Biochemist: The target is bacterial peptide methionine sulfoxide reductase MsrA: MNRHISSIAMLTALLSPPLQAQSFKYETAILAGGCFWCVESDYEKLDGVVDAISGYTDGHLDMPSYEEVSMGGTGHIEAVEVIYDPKRVSYDEILDYFWRHIDPTRDDGQFCDRGPQYRPVIFYRGSKQKAAAYQSLSKLRQNKPFEAQIKVELKPVATFYPAEEYHQDYYLKNPVRYKYYRYACRRDQRVESLWGSH

The starting minibinder is: MKIREYLAMLADLLMEVDKGGDEIAEKLKKTEDNIEELYRDNPNFDIEELKADHAKLKELIAAGDVEGAKAQIFKMADKLEPVRRQ

Backbone model:
């Protein structure tokens, strides 16, 4: 009786590899550009991005809550883990997109969000991303159409803690509140003032 | 009509009210005129409550109560949004 059930279960398990093994070719970039609702939304519109995860990084507190980060004092920064297909979008293109979707001239926050938890940071992973990030910054400094100094910090990755499920895909789950927040924060208008109309 | 599409209309009205634009009346009418179609395709909300909330919104807009109108639009959106807050 048990021989057929055990054999079938073992064969089924051997023939159904984990999903992670099938998606092994993706890469990640960790970017802080103010409110992670907005950064997540912007990157999920970029062709070649598979997913974007809102979270917290670079602070002292393990597994922080949104409330703890929002009060300040944890050292954590709101950031997004961008998961991308490197055959469809490059890390250089991810950084080019970053520069055009944040205010690179402010480090006291971003747009209407003030405080160190909202400052802009590129978190690089390993020597290849480090070199690419510094080169991207150098190109920006040479080519920017605005005079103000670039205040974006480049740092090695730290532990990334995903934010609470309520915050993931916020722009899809709460479209009226998200659209109004983004409008009232004047995020897009500030970016346009830096780069010109698109 | 999908709930997401109606919520987009509410968002457009909210932004128009906030900026004091000249399309408030048009966008308000659009959100009223689409209530029946929204319910026909999504009969899982209280249509009479939505109609009453919309009538209150019209009163607030006619009174020039910008902050009240914005709060009323958020209230209406919260009842219709597809994902609960955690």
């Amino acid at each position: 009786m048990n021989r057929h059930i055990s054999s079938i279960a073992m064969l089924t398990a051997l023939l159904s590899p984990p999903l992670q093994a099938q998606s092994f070719k993706y890469e990640t970039a960790i970017l802080a550009g103010g409110c992670f609702w907005c950064v997540e939304s912007d990157y999920e519109k970029l062709d070649g991005v598979v997913d974007a995860i809102s979270g917290y990084t670079d602070g002292h507190l393990d597994m922080p809550s949104y409330e703890e980060v929002s009060m300040g004092g944890t050292g954590h920064i709101e950031a997004v883990e961008v998961i991308y297909d490197p055959k469809r979008v490059s890390y250089d293109e991810i950084l080019d997109y970053f520069w055009r979707h944040i205010d690179p001239t402010r480090d006291d926050g971003q747009f209407c969000d003030r405080g160190p938890q909202y400052r802009p940071v590129i978190f690089y992973r390993g020597s290849k991303q480090k070199a690419a990030a510094y080169q991207s910054l150098s190109k920006l400094r040479q080519n920017k159409p605005f005079e103000a100094q670039i205040k974006v910090e480049l740092k090695p990755v730290a532990t990334f803690y995903p934010a609470e499920e309520y915050h993931q895909d916020y722009y899809l789950k709460n479209p009226v509140r998200y659209k109004y927040y983004r409008y009232a924060c004047r995020r897009d208008q500030r970016v346009e003032s830096l780069w010109g109309s698109h | 009509m999908k709930i997401r599409e109606y919520l987009a209309m509410l968002a457009d009205l909210l932004m128009e009210v906030d900026k004091g634009g000249d399309e408030i009346a048009e966008k308000l009418k659009k959100t009223e005129d689409n209530i029946e179609e929204l319910y026909r395709d999504n009969p899982n909300f209280d249509i009479e409550e939505l109609k009453a909330d919309h009538a209150k919104l019209k009163e607030l807009i006619a009174a020039g109560d910008v902050e009240g109108a914005k709060a009323q639009i958020f209230k209406m959106a919260d009842k219709l949004e597809p994902v609960r807050r955690q």

Structural biologist: The structures and binding effects here, however plausible, are all computed rather than measured.

Biochemist: How does D18S/F74E alter the way the binder recognises the target?

Structural biologist: Predicted recognition worsens. In the parent sequence, D18 hydrogen-bonds to target Y180 and Y183, while F74 rests against target V176, R177 and Y180. The variant has no reliable placement. Shortening a hydrogen-bond acceptor and replacing a ring with a charge could each contribute.

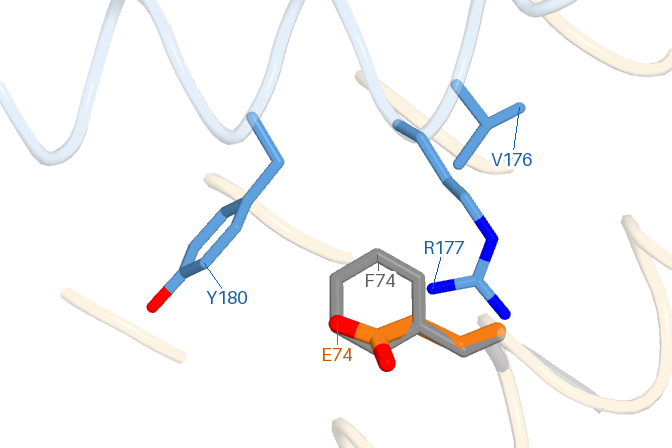
F74E on the parent's pose, with the old side chain gray, the new one orange, and target V176, R177 and Y180 blue. Each close-up shows one of several predicted models, with close polar atoms joined by dashes; the description keeps to bonds found in a majority of the models.

Biochemist: True or false: D78E weakens binding.

Structural biologist: True, as predicted here. Binder D78 forms a salt bridge with target R177, and the variant finds no dependable pose. Glutamate keeps the charge, so its extra length may be the problem.

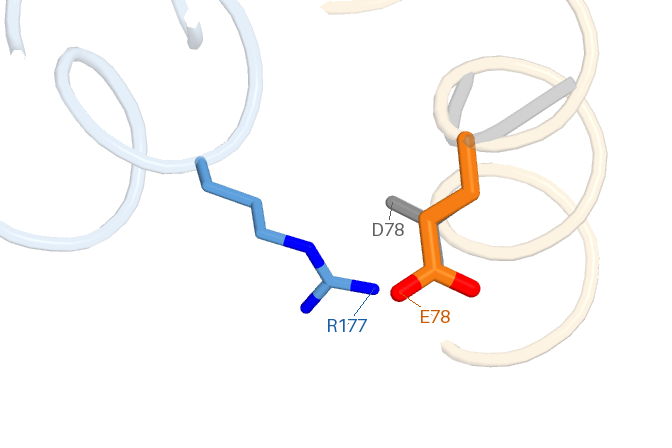
D78E on the parent's pose, with target R177.

Biochemist: Give me a call on M15F: keep, cut, or indifferent?

Structural biologist: Cut; modelled binding worsens. Binder M15 lies against target Y183, and with phenylalanine the docking becomes uncertain. A large, rigid ring may not fit there.

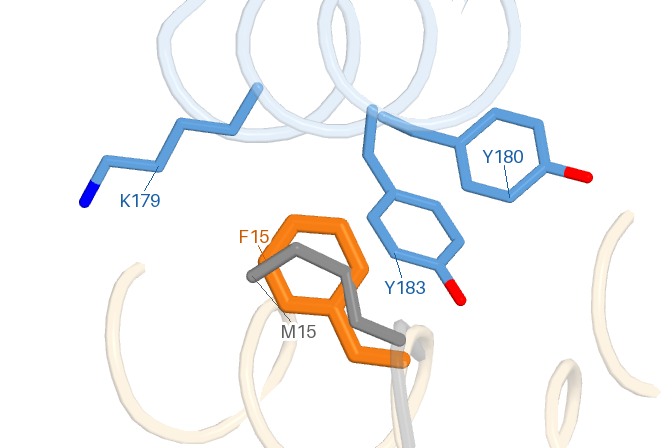
M15F with target K179, Y180 and Y183.

Biochemist: Were the binder to carry L14F, how would it fare against the parent sequence?

Structural biologist: Worse, by prediction. Binder L14 nestles against target Y180, while the variant cannot be placed with confidence. Both side chains are hydrophobic, which points to size or shape.

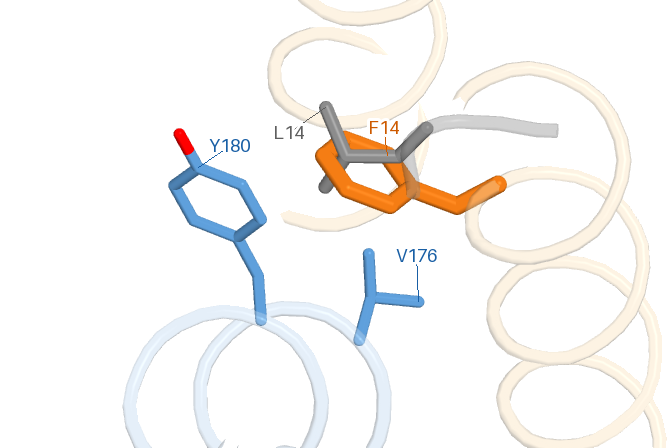
L14F with target V176 and Y180.

Biochemist: In which direction does F74D push binding?

Structural biologist: Downward in the model, leaving no trustworthy pose. A small, charged aspartate probably cannot replace the ring's broad contact with target V176, R177 and Y180, even with that arginine nearby.

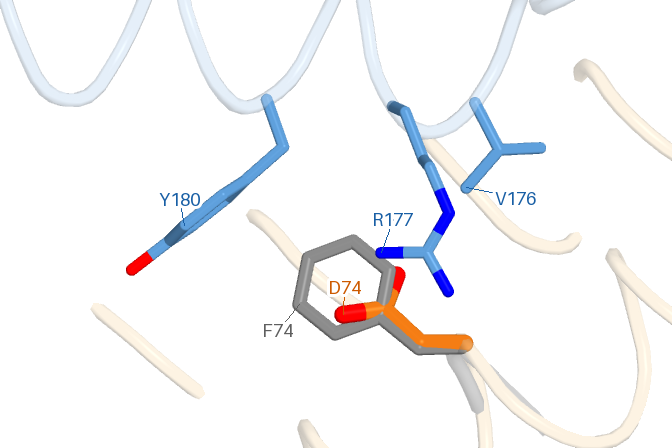
F74D on the parent's pose, with target V176, R177 and Y180.

Biochemist: How would you describe the impact of F74E/R85E on binding?

Structural biologist: Negative, the predictions suggest, and again the placement is uncertain. Binder R85 has no lasting target contact, so losing the F74 ring is the likelier cause, though this pair cannot separate them.

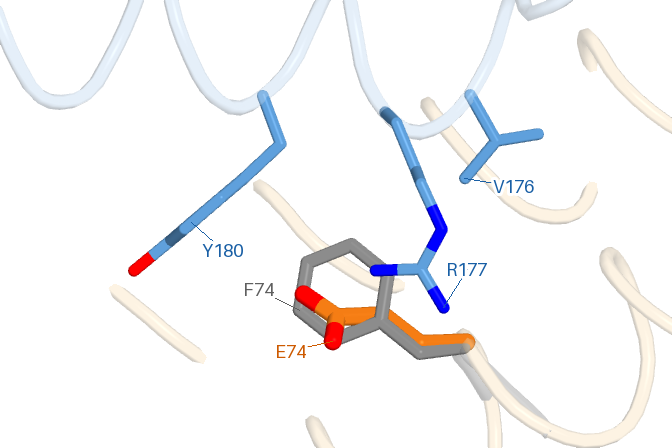
F74E on the parent's pose, with target V176, R177 and Y180.

Biochemist: How does V83Y alter recognition?

Structural biologist: Predicted recognition is essentially unchanged. Neither residue at this helix 4 position consistently touches the target. Binder R84 gains a hydrogen bond to the backbone of target L172, without evident benefit, so the starting design remains the parent sequence.

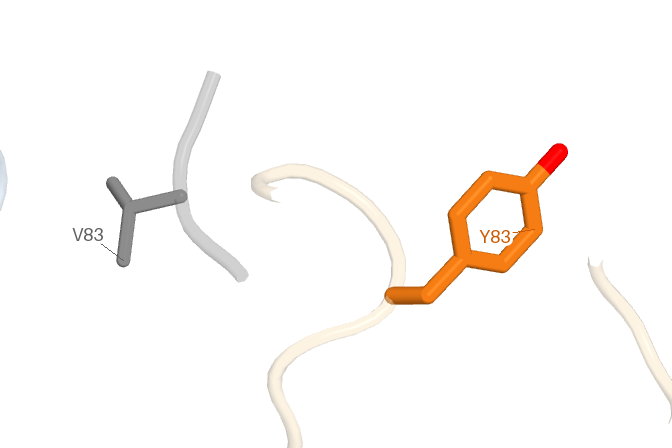
V83Y, with the old binder laid onto the new pose and no target residue close enough to draw.

Biochemist: True or false: V83K makes a weaker binder.

Structural biologist: False; it is predicted to bind more strongly, and becomes the parent sequence. Lysine, like valine, makes no persistent contact with the target, so the contacts don't explain the gain.

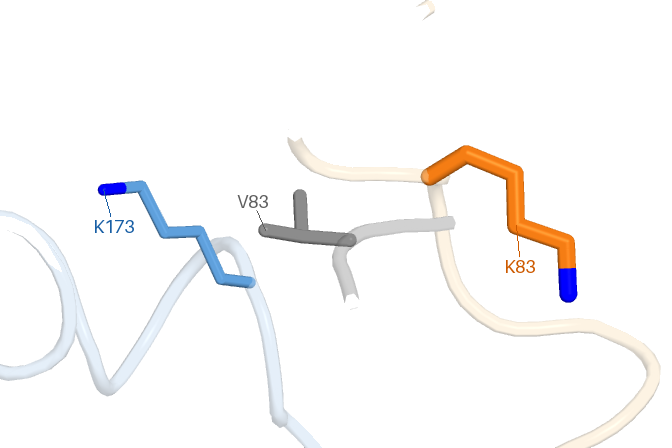
V83K with target K173.

Biochemist: Keep, cut, or indifferent on M15I/R85N?

Structural biologist: Keep; computed binding improves, and both swaps carry forward. Where M15 touches target Y183, I15 also reaches target K179, and binder D12 gains a salt bridge to that lysine. Position 85 stays free of steady contacts. The compact, branched isoleucine may seat helix 1 better, but neither swap is tested alone.

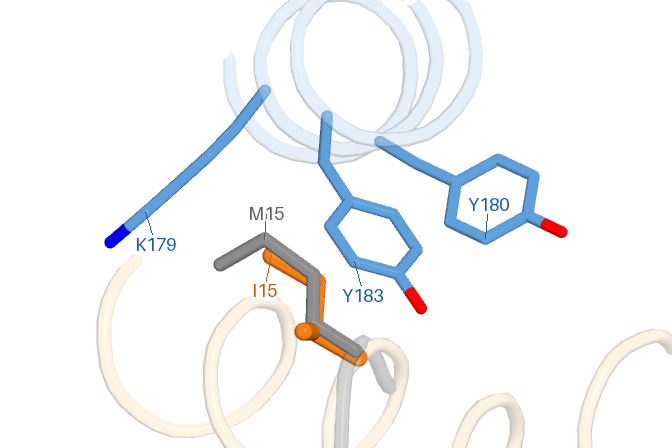
M15I with target K179, Y180 and Y183.

Biochemist: How would a binder carrying A11Y fare relative to this parent sequence?

Structural biologist: Far worse, in prediction. Binder A11, on helix 1, tucks against target V176 and K179. The variant has no convincing pose, probably because a space suited to a methyl group cannot hold tyrosine.

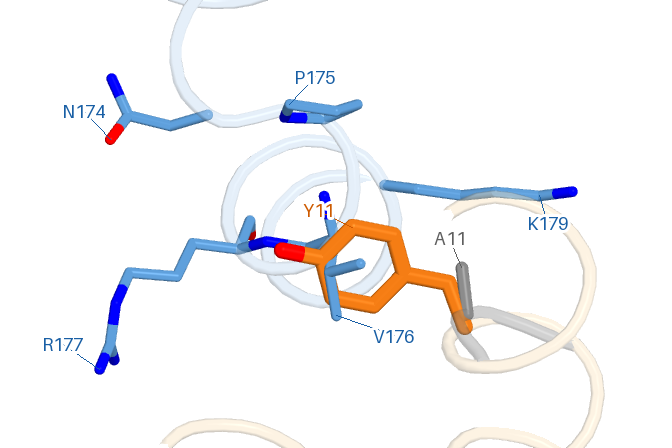
A11Y on the parent's pose, with target N174, P175, V176, R177 and K179.

Biochemist: Which way does L14Y/K70Y push binding?

Structural biologist: Sharply downward, as modelled. Binder L14 leans on target Y180 from helix 1, while K70 hydrogen-bonds to it from helix 4. The variant cannot be placed reliably. Two new rings may crowd Y180, or the lysine's bond may be missed.

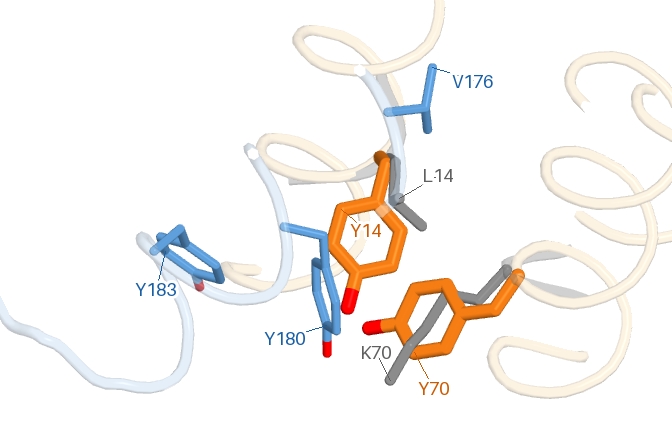
L14Y/K70Y on the parent's pose, with target V176, Y180 and Y183.

Biochemist: What is the impact of R84L on binding?

Structural biologist: Strongly positive in the predictions, so it joins the parent sequence. On helix 4, R84 touches target Y166, whereas L84 sits against target P175. Binder R4 also gains a hydrogen bond to the backbone of target L172. Leucine plausibly suits proline's nonpolar ring and helps secure this end of the interface.

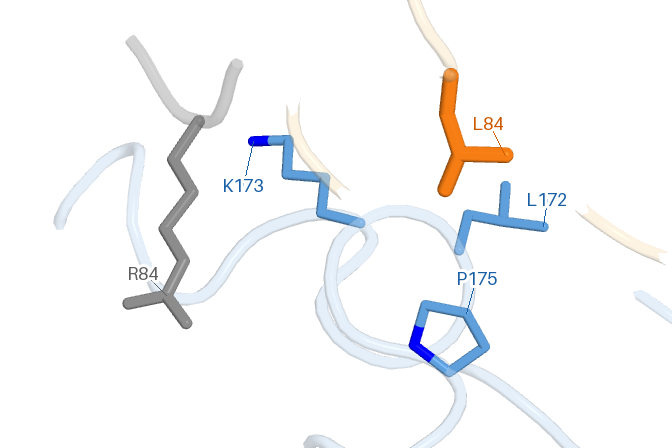
R84L with target L172, K173 and P175, the old binder laid onto the new pose.

Biochemist: How does L14Y/D18N change recognition of the target?

Structural biologist: Predicted recognition worsens greatly. Binder Y14 still touches target Y180, and N18 still hydrogen-bonds to it, but position 18 loses its hold on target Y183. Binder K70 and F74 also lose their contacts with Y180. The larger ring, the lost negative charge, or both may disturb the arrangement around these tyrosines.

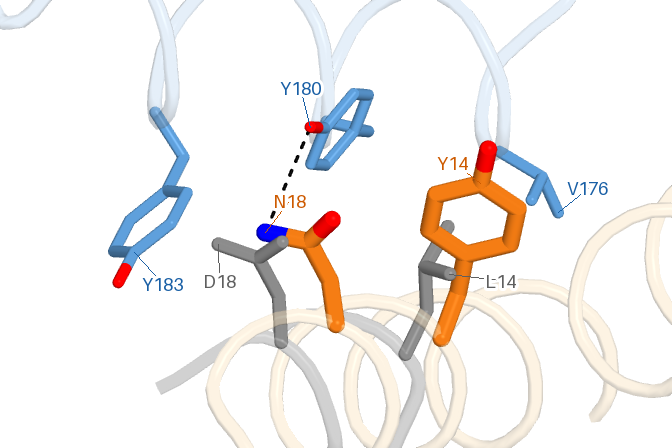
L14Y/D18N with target V176, Y180 and Y183.

Biochemist: True or false: L7W weakens binding.

Structural biologist: True; expected binding is far weaker. Tryptophan meets target P175 and V176 just as leucine does, but binder E81 no longer rests against target N174 and P175, nor binder K70 against target Y180. Extra bulk on helix 1 may hold helix 4 away from the target.

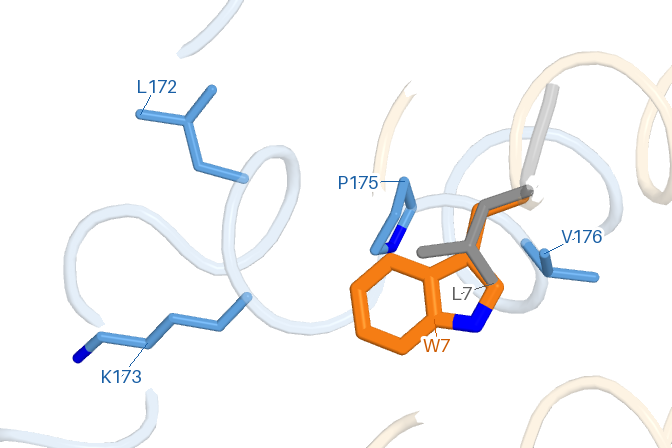
L7W with target L172, K173, P175 and V176.

Biochemist: Your call on L84K: keep, cut, or indifferent?

Structural biologist: Cut; predicted binding falls steeply. Lysine trades leucine's contact with target P175 for a hydrogen bond to target N174. Binder E81 also stops resting against N174 and loses its hydrogen bond to the backbone of target V176. The new polar contact apparently cannot repay those losses.

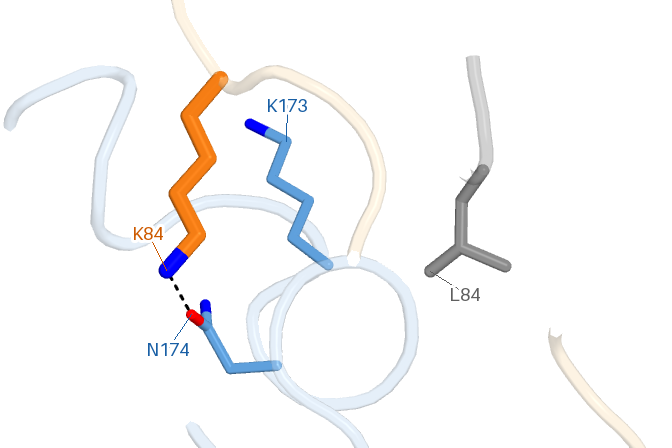
L84K with target K173 and N174, the old binder laid onto the new pose.

Biochemist: Which variant ranks best overall?

Structural biologist: M15I/V83K/R84L/R85N, which has a confidently modelled interface and is predicted to bind far better than the start: MKIREYLAMLADLLIEVDKGGDEIAEKLKKTEDNIEELYRDNPNFDIEELKADHAKLKELIAAGDVEGAKAQIFKMADKLEPKLNQ

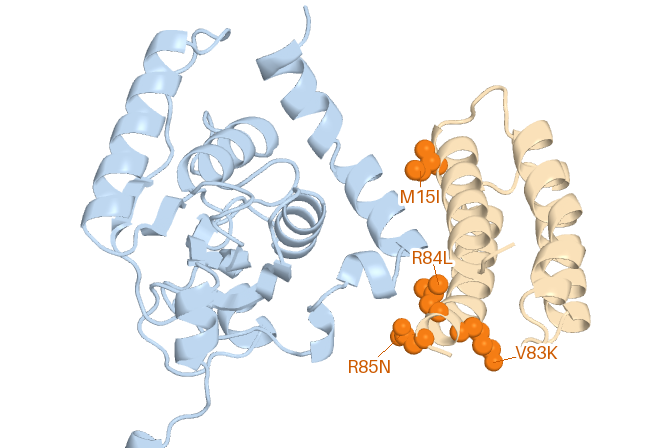
The final complex, with the target pale blue, the binder pale orange, and side chains that differ from the start as orange spheres.

Biochemist: So what does this target want from a binder?

Structural biologist: The predictions favor binder helices 1 and 4 clasping the target's mostly helical stretch from L172 to Y183. Nonpolar side chains need the right size: small A11 against target V176 and K179, L7 and L84 around target P175, L14 against target Y180, and I15 against target K179 and Y183. The binder's F74 ring spans target V176, R177 and Y180, with binder A77 beside V176.

Polar contacts surround these. Binder D18 hydrogen-bonds to both target tyrosines and K70 to Y180, while binder D12 and D78 pair with target K179 and R177, and binder R4 and E81 bond to the target's backbone. Lysine is also favored at binder position 83, for unclear reasons.

The predictions disfavor large rings at binder positions 7, 11, 14 and 15, an acid at 74, a longer acid at 78, and a positive charge in place of leucine at 84. They also favor retaining binder D18 and K70, although that evidence comes only from paired swaps.